# Mutating a nanobody against ribosomal protein uL29

The target was large ribosomal subunit protein uL29 from the Terrabacteria group: MEINEIRKLSNEDIKKKIIEDKEELFKNRLAQSSGTLEKPVVLRQLRKEIARLKTVLTEREMDGEK

The starting nanobody, numbered sequentially along its chain: QVQLVETGGGLVQTGGSLRLSCKASGRAFSILRTGWFRQAPGKERDFVAKIDAGDGSTTYADSVKGRFTISRDNASNMVYLLMNNLKPEDTAVYYCAAIALVYDEGGGSYLAAYWGQGTQVTVSS

In silico complex, binder last:
């Protein structure tokens, strides 16, 4: 999910997506450690998406939103 | 990656002044925006001020306009919050936060947000 799509979400939906992405990141880290991860780039993509989600929340706090 | 550290907090009497500093350190980043926030005990975190690194524009919460000044030193990645005419209601933990462009090893970049751990400001009557 790219930042323009994230900016359409509510704060509640963003926080929910962060939780979901962190869970998926954990599952993929386990798959990597056990040698079953087919596409290691997925870890980098999940970390960047989490960063984008958190960035939009912080931008909104800087604009006076809650 | 990037670390933000606040300094300059402390105890001051009503009417006094303090200057807070926020230092960003790390590698392969550019700061795009920095903000100051504050959180009093039992309250939600509130916006205080922000500064845009591009055009230098500033924005303040109504409660601090005319008393607080945010400024930035581009060369050092330092951001300051000068707080004049302090009041007991300004008592809080003050946090800096930044939106940065982070350059990854793949030659690309992405936006990320960073927060400091806070510095206590206490204004006594």
């Amino acid at each position: 999910m790219e930042i323009n799509e994230i900016r359409k979400l509510s704060n509640e939906d963003i926080k929910k997506k962060i939780i979901e992405d962190k869970e998926e990141l954990f599952k993929n880290r386990l798959a990597q450690s056990s040698g079953t991860l087919e596409k290691p780039v997925v870890l980098r993509q999940l970390r960047k998406e989490i960063a984008r989600l958190k960035t939009v929340l912080t931008e909104r706090e800087m604009d006076g939103e809650k | 990656q990037v670390q933000l550290v606040e300094t300059g907090g402390g105890l001051v009497q009503t009417g006094g002044s303090l200057r807070l500093s926020c230092k960003a350190s790390g590698r392969a980043f550019s700061i795009l925006r920095t903000g100051w926030f504050r959180q009093a005990p039992g309250k939600e975190r509130d916006f205080v001020a922000k500064i845009d690194a591009g055009d230098g524009s500033t924005t303040y919460a109504d409660s601090v306009k005319g008393r607080f000044t945010i400024s930035r030193d581009n060369a050092s990645n330092m951001v300051y919050l000068l707080m004049n005419n302090l009041k007991p209601e300004d008592t809080a933990v003050y946090y800096c936060a930044a939106i940065a462009l982070v350059y990854d090893e793949g030659g690309g970049s992405y936006l990320a947000a960073y927060w400091g751990q806070g510095t206590q400001v206490t204004v006594s009557s």

All structures and outcomes here were predicted by computer, and none has been tested in the lab.

1. The first mutant carried G106Y, S109A and A112T, all in the nanobody's CDR3 loop. Gly106 and Ser109 had no lasting contact with the target, while Ala112 formed a backbone hydrogen bond with target Thr55. The mutant came out behind the starting design in the prediction. Tyr106 rested against target Arg44, Ala109 stayed out of contact, and Thr112 kept the backbone bond, so the contacts did not explain the setback.

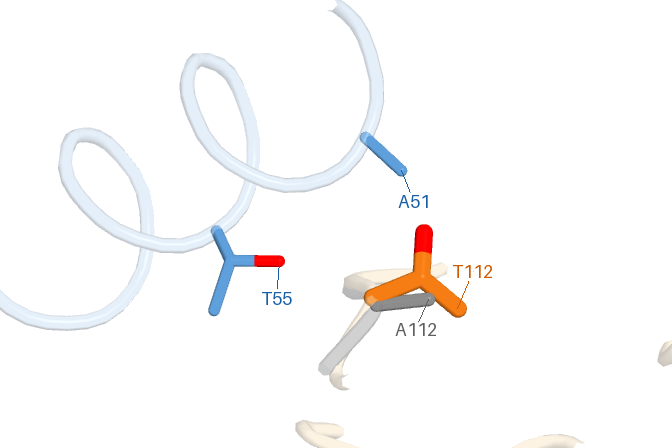
A112T near target Ala51 and Thr55, with the old side chain in gray, the new one in orange and the target's residues in blue. Only one of the repeated predictions is pictured each time, with dashes for its possible hydrogen bonds; the text follows the consensus of the predictions, so the two can differ.

2. T34I and G35N in CDR1 were combined with A98M and Y110H in CDR3. Thr34, Gly35 and Ala98 only grazed target Met62, and Tyr110 lay against target Lys48 and Ala51. Together the mutations were predicted to be very harmful, and the nanobody could no longer be placed reliably on the target. Enlarging three residues around the same methionine may have crowded it, though the loss of the tyrosine could also have mattered.

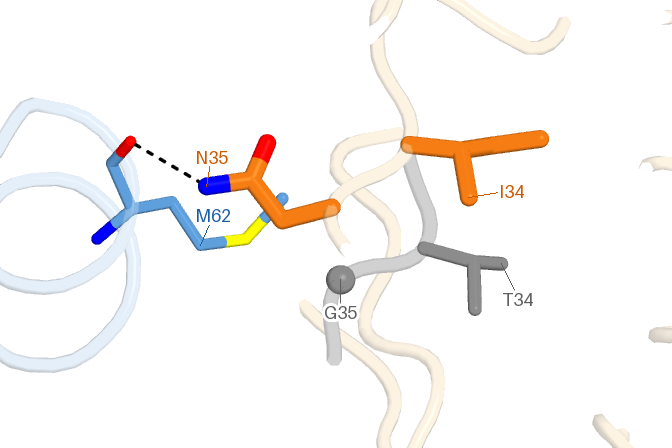
G35N and T34I beside target Met62.

3. Next came I99L, D104Q and A113Y in CDR3. Ile99 sat against target Thr55, Thr58, Glu59 and Met62, and Asp104 formed salt bridges with target Arg44 and Lys48. Ala113 nestled against the same threonines, hydrogen bonding to Thr55 through its backbone. This mutant was predicted to bind much more weakly, with no dependable binding position. Glutamine lacks the charge for a salt bridge, and a tyrosine ring may not have fitted where alanine lay so close to the helix.

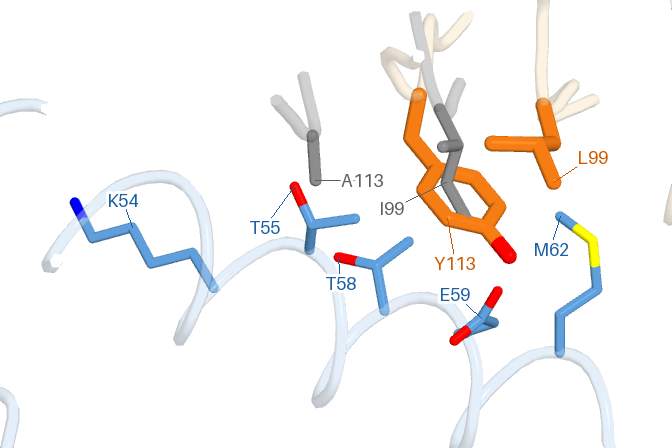
A113Y and I99L with target Lys54, Thr55, Thr58, Glu59 and Met62.

4. A98T, A112G and A113L replaced three CDR3 alanines. Ala98 brushed target Met62, Ala112 and Ala113 made backbone hydrogen bonds with target Thr55, and Ala113 also touched Thr58. The prediction put the mutant far behind and left its docking uncertain. Backbone bonds require a close, well-aligned approach, which a flexible glycine or a bulky leucine could have disturbed.

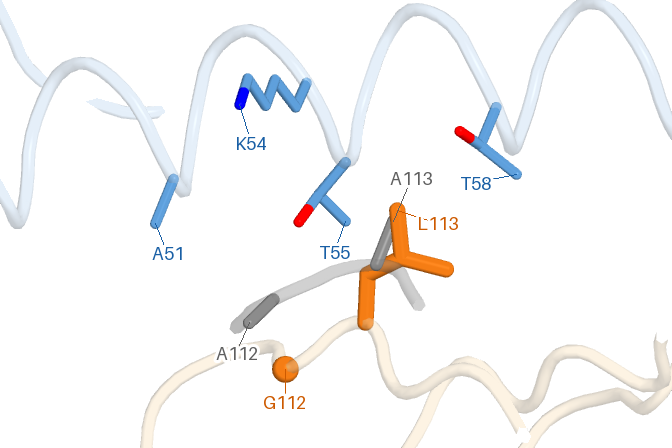
A113L and A112G facing target Ala51, Lys54, Thr55 and Thr58.

5. A97H was tested alone. Ala97, at the base of CDR3, made only glancing contact with target Thr58 and Met62. The mutation was predicted to be severely harmful, and no trustworthy complex emerged. Histidine is much larger and more polar than alanine, and there was probably no room for it, either against the target or within the nanobody. Light contact did not mean that a position was free to change.

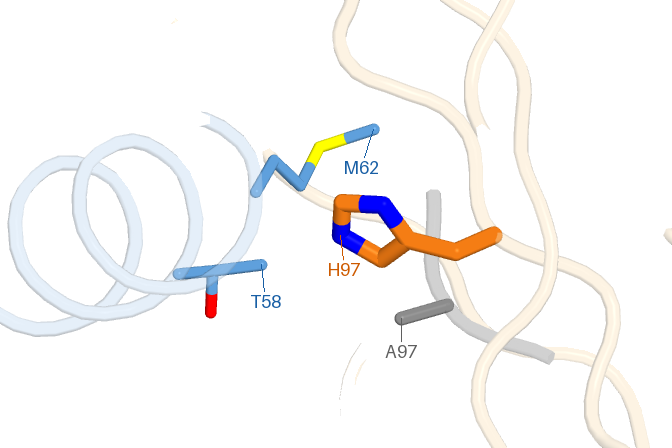
A97H near target Thr58 and Met62.

6. This mutant paired K50R in CDR2 with L111S and A113Y in CDR3. The nanobody's Lys50 formed a salt bridge with target Asp63, leaned on Met62 and hydrogen bonded to that methionine's backbone. Leu111 touched target Ile3, Ala113 touched Thr55 and Thr58, and both made backbone bonds with Thr55. Predicted binding was much weaker, and the arrangement of the two proteins was unclear. Arginine kept the charge but changed its geometry, while serine gave up a hydrophobic side chain. Every mutant so far that enlarged Ala113 had fared badly, although always with other mutations present.

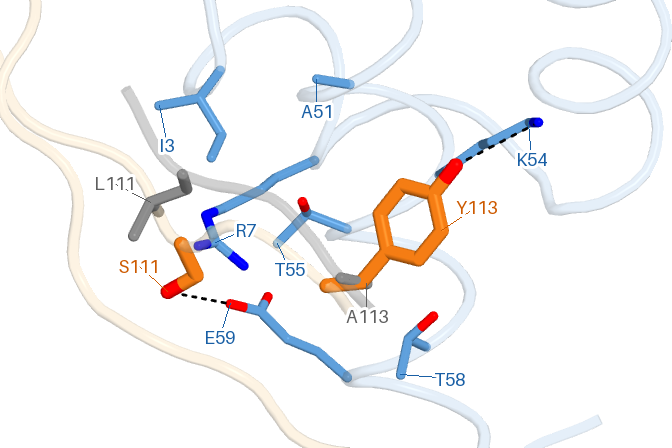
L111S and A113Y with target residues including Ile3, Thr55 and Thr58.

7. T34I in CDR1 was joined by G106S, Y110V and L111W in CDR3. Thr34 skimmed target Met62, and Gly106 had no regular partner. Tyr110 covered target Lys48 and Ala51, while Leu111 met Ile3 and bonded to Thr55 through its backbone. The set came out far behind in the prediction, without a credible docked structure. Shrinking one contact residue while enlarging its neighbor may have spoiled the loop's fit along the helix.

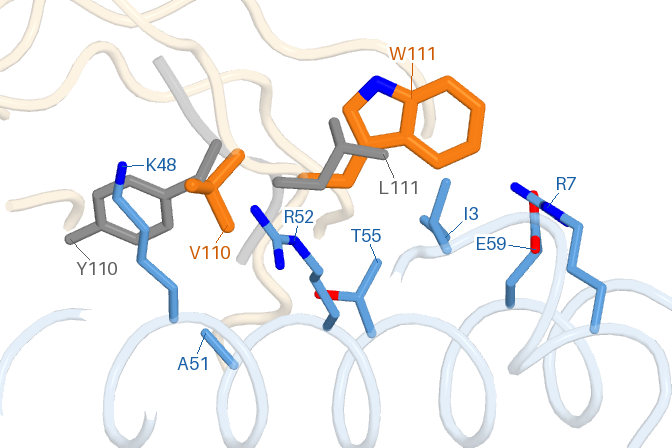
L111W and Y110V with target residues including Ile3, Lys48, Ala51 and Thr55.

8. T34V in CDR1 was combined with G106Y and G108S in CDR3. Thr34 lightly touched target Met62, and neither glycine had a lasting contact. This mutant was predicted to bind more tightly and replaced the starting design as the running best. Val34 still grazed Met62, Tyr106 lay against target Arg44, and Ser108 just reached Lys48. An aromatic ring suits the flat face of an arginine, and replacing glycines may have steadied the loop. Yet Tyr106 had made the same contact in mutant 1, so that contact was not enough to explain the gain.

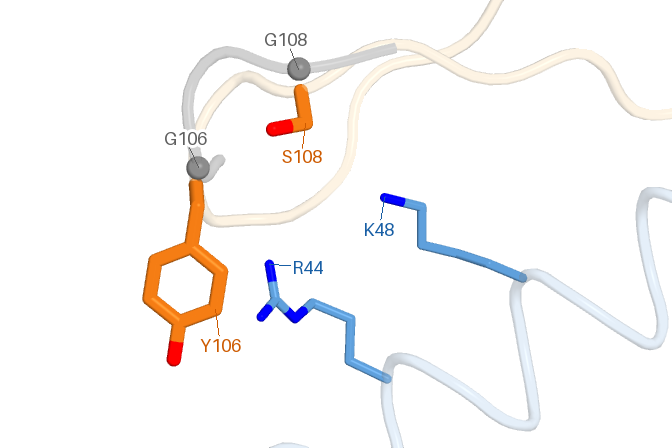
G106Y and G108S beside target Arg44 and Lys48.

9. D104E, Y110F and L111N were made in CDR3 of the new running best. Asp104 paired with target Arg44 and Lys48, Tyr110 rested on Lys48 and Ala51, and Leu111 made a backbone bond with Thr55. Although two of the swaps were conservative, the combination was predicted to be very harmful. Asn111 kept the backbone bond, but Glu104 held only Lys48, Phe110 lost steady contact, and Tyr106 left Arg44. The loop's fit seemed to depend on exact side-chain length and shape as well as on charge.

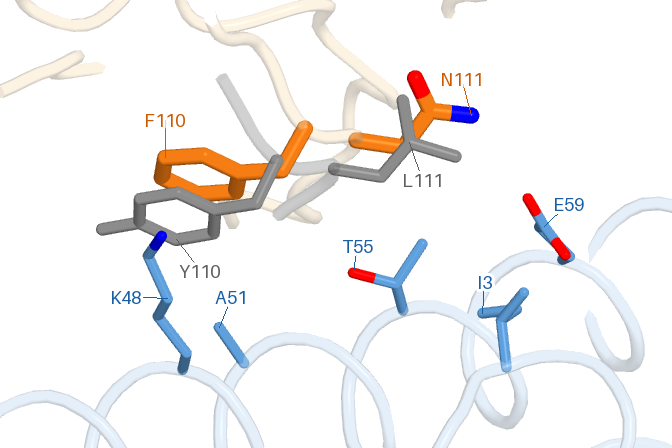
L111N and Y110F with target Ile3, Lys48, Ala51, Thr55 and Glu59.

10. The same positions received D104Q, Y110I and L111K. These replaced the aspartate paired with target Arg44 and Lys48, the tyrosine over Lys48 and Ala51, and the leucine bonded to Thr55. The mutant fell far behind the running best in the prediction. Gln104 and Ile110 found no stable partners, Tyr106 lost target Arg44, and framework Trp115 no longer lay against target Glu61. Lys111 gained a salt bridge with target Glu59 but sat near the like charge of Arg7. That new pairing apparently could not make up for the losses around it.

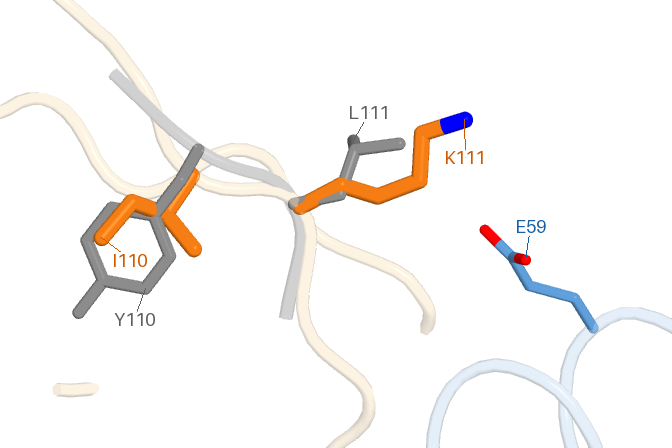
L111K and Y110I near target Glu59, with the old binder overlaid on the new pose.

11. I99G removed a single CDR3 side chain, which had been pressed against target Thr58, Glu59 and Met62. The mutation was predicted to be helpful, and this mutant became the running best. Gly99 only brushed Met62, and the nanobody shifted on the target. Its Glu105 gained salt bridges with target Lys22 and Lys54, and Tyr106 settled against Lys22. In exchange, framework Phe37 and Arg45 lost their contacts with target Glu61, and Phe47 left Met62. The isoleucine, despite its contacts, may have been holding the nanobody away from a better position.

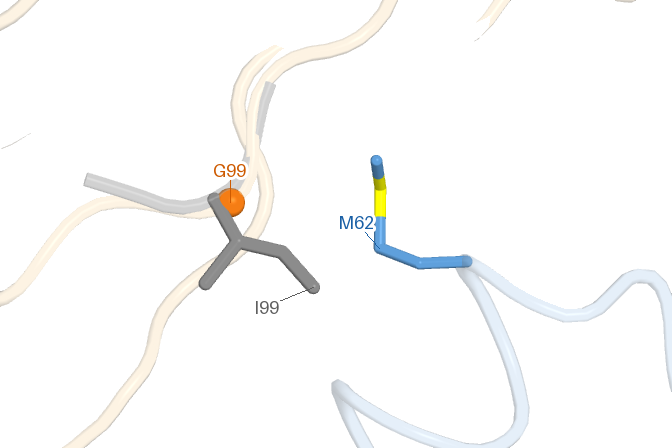
I99G near target Met62, with the old binder overlaid on the new pose.

12. R33Y in CDR1 and A98W and G99F in CDR3 were then introduced together. Arg33 lay against target Met62, which Ala98 and Gly99 touched only lightly. The prediction was for much weaker binding. Tyr33 kept the methionine contact and Phe99 met target Thr58 and Met62, while Trp98 found no partner. Elsewhere, Tyr106 lost target Lys22, and Trp115 lost both its hydrogen bond and its packing with Glu61. The added rings probably gained local contact at the expense of the wider fit.

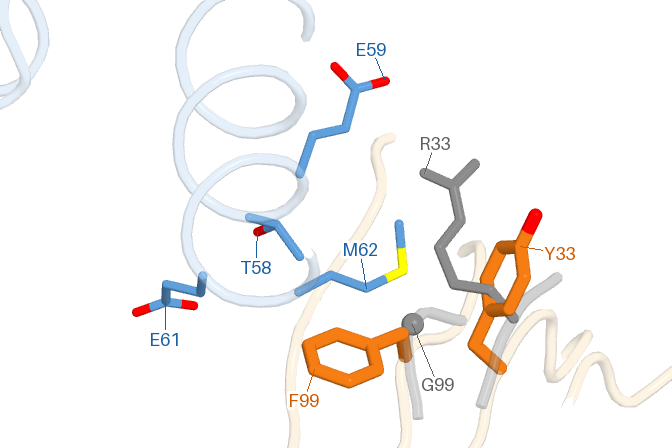
R33Y and G99F with target Thr58, Glu59, Glu61 and Met62.

13. This mutant combined L32I in CDR1, D52E in CDR2, and S109L and A112T in CDR3. Leu32 and Asp52 had no lasting contact with the target, Ser109 grazed target Ala51, and Ala112 grazed Thr58. It came out ahead in the prediction and took over as the running best. The new residues touched the target as little as the old ones had, but Tyr106 now also reached target Ile50. The gain may have come from a subtle adjustment of the loops, and no single mutation could be credited. A112T had also been part of the setback in mutant 1, with different partners and before the nanobody shifted.

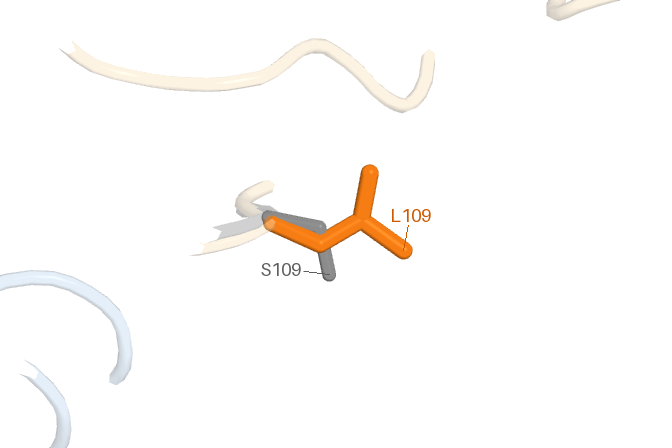
S109L, with no target residue close enough to be drawn.

14. A98V, G99D, L109R and L111F all fell in CDR3. Ala98 and Gly99 skimmed target Met62, and Leu109 skimmed Ala51. Leu111 now lay against target Thr55 and Thr58 and hydrogen bonded to both through its backbone. These mutations were predicted to be strongly harmful, leaving the binding position unresolved. Aspartate would have put a negative charge near target Glu59, where glycine had left space, and phenylalanine may have been too large for the snug site at the threonines.

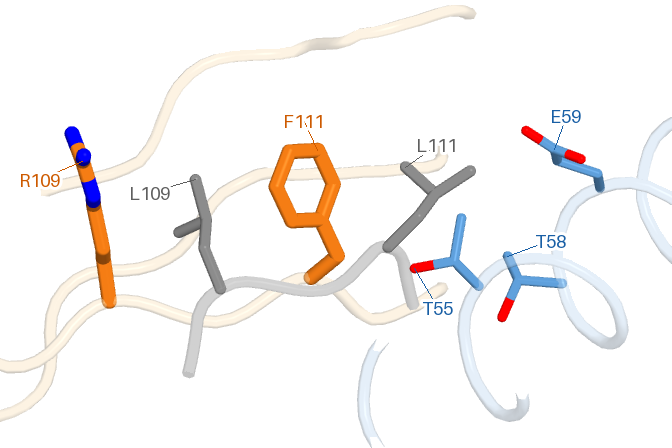
L111F and L109R with target Thr55, Thr58 and Glu59, the mutant overlaid on the earlier design's pose.

15. E105D, Y106D and Y110D placed three aspartates in CDR3. Glu105 formed salt bridges with target Lys22 and Lys54. Tyr106 sat among target Lys22, Leu25, Arg47 and Ile50, and Tyr110 lay over Ala51 and Lys54. The mutant was predicted to bind far more weakly and had no reliable placement. Acids might seem a good match for so basic a surface, but the tyrosines covered hydrophobic residues and the long carbon stems of lysine and arginine, which aspartate cannot do well. The shorter acid at 105 may also have fallen short of the lysines.

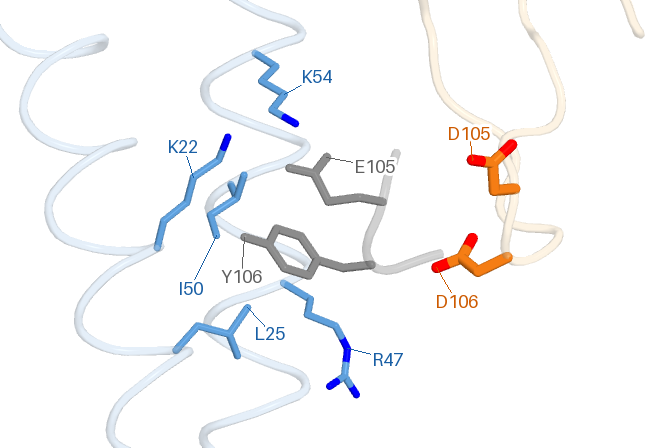
Y106D and E105D with target Lys22, Leu25, Arg47, Ile50 and Lys54, the mutant overlaid on the earlier design's pose.

16. G99S, E105R and L111I were also made in CDR3. Gly99 brushed target Met62, Glu105 paired with Lys22 and Lys54, and Leu111 made side-chain and backbone contacts with Thr55 and Thr58. In the prediction this mutant landed far behind, with no convincing complex. Reversing the charge at 105 was the most obvious suspect, since arginine would repel the target's lysines, but the other two mutations may have contributed.

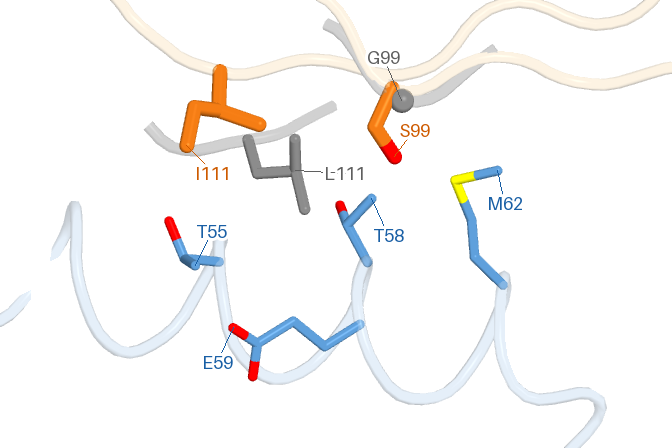
L111I and G99S with target Thr55, Thr58, Glu59 and Met62, the mutant overlaid on the earlier design's pose.

The best design overall was mutant 13, which carried L32I, T34V, D52E, I99G, G106Y, G108S, S109L and A112T. It came out far ahead of the starting nanobody in the prediction, and its interface was modelled with confidence.

Its sequence was: QVQLVETGGGLVQTGGSLRLSCKASGRAFSIIRVGWFRQAPGKERDFVAKIEAGDGSTTYADSVKGRFTISRDNASNMVYLLMNNLKPEDTAVYYCAAGALVYDEYGSLYLTAYWGQGTQVTVSS

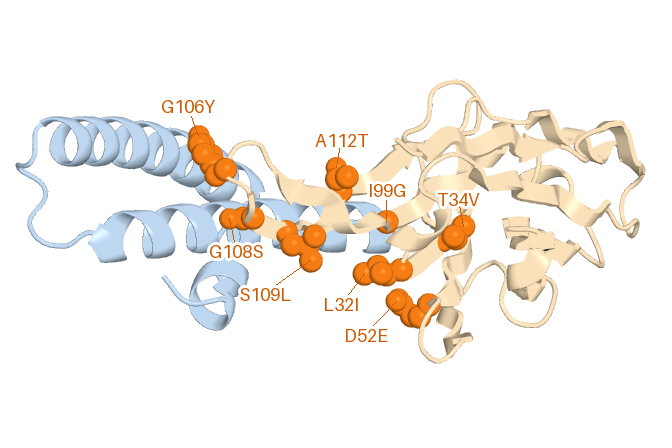
The whole final complex, with the target in pale blue, the nanobody in pale orange and the side chains that differ from the start as orange spheres.

Against this target, the predictions favored a CDR3 that combined acids with aromatic rings. Asp104 and Glu105 paired with target Lys54, and Glu105 also with Lys22. Tyr106 covered target Lys22, Leu25, Arg47 and Ile50, while Tyr110 covered Ala51 and Lys54. Further along the helix, Leu111 supplied a medium-sized hydrophobic side chain and backbone hydrogen bonds for target Thr55 and Thr58.

The rest of the predicted interface rested on residues kept from the start. The nanobody's Arg33 and Phe37 lay against target Met62, and Trp115 offered a ring and a hydrogen bond to Glu61. Its Phe47 and positively charged Lys50 met target Asp63, while Glu44, the backbone of Arg45 and negatively charged Asp46 held target Lys66.

The predictions also favored leaving room near target Thr58 and Met62, with glycine at nanobody position 99 and alanine at 97, 98 and 113. They argued against adding bulk there, removing or reversing the charges at 104 and 105, and replacing Tyr106, Tyr110 or Leu111. Only I99G and A97H were tested alone, so the other preferences were inferred from contacts and from mutations made in groups.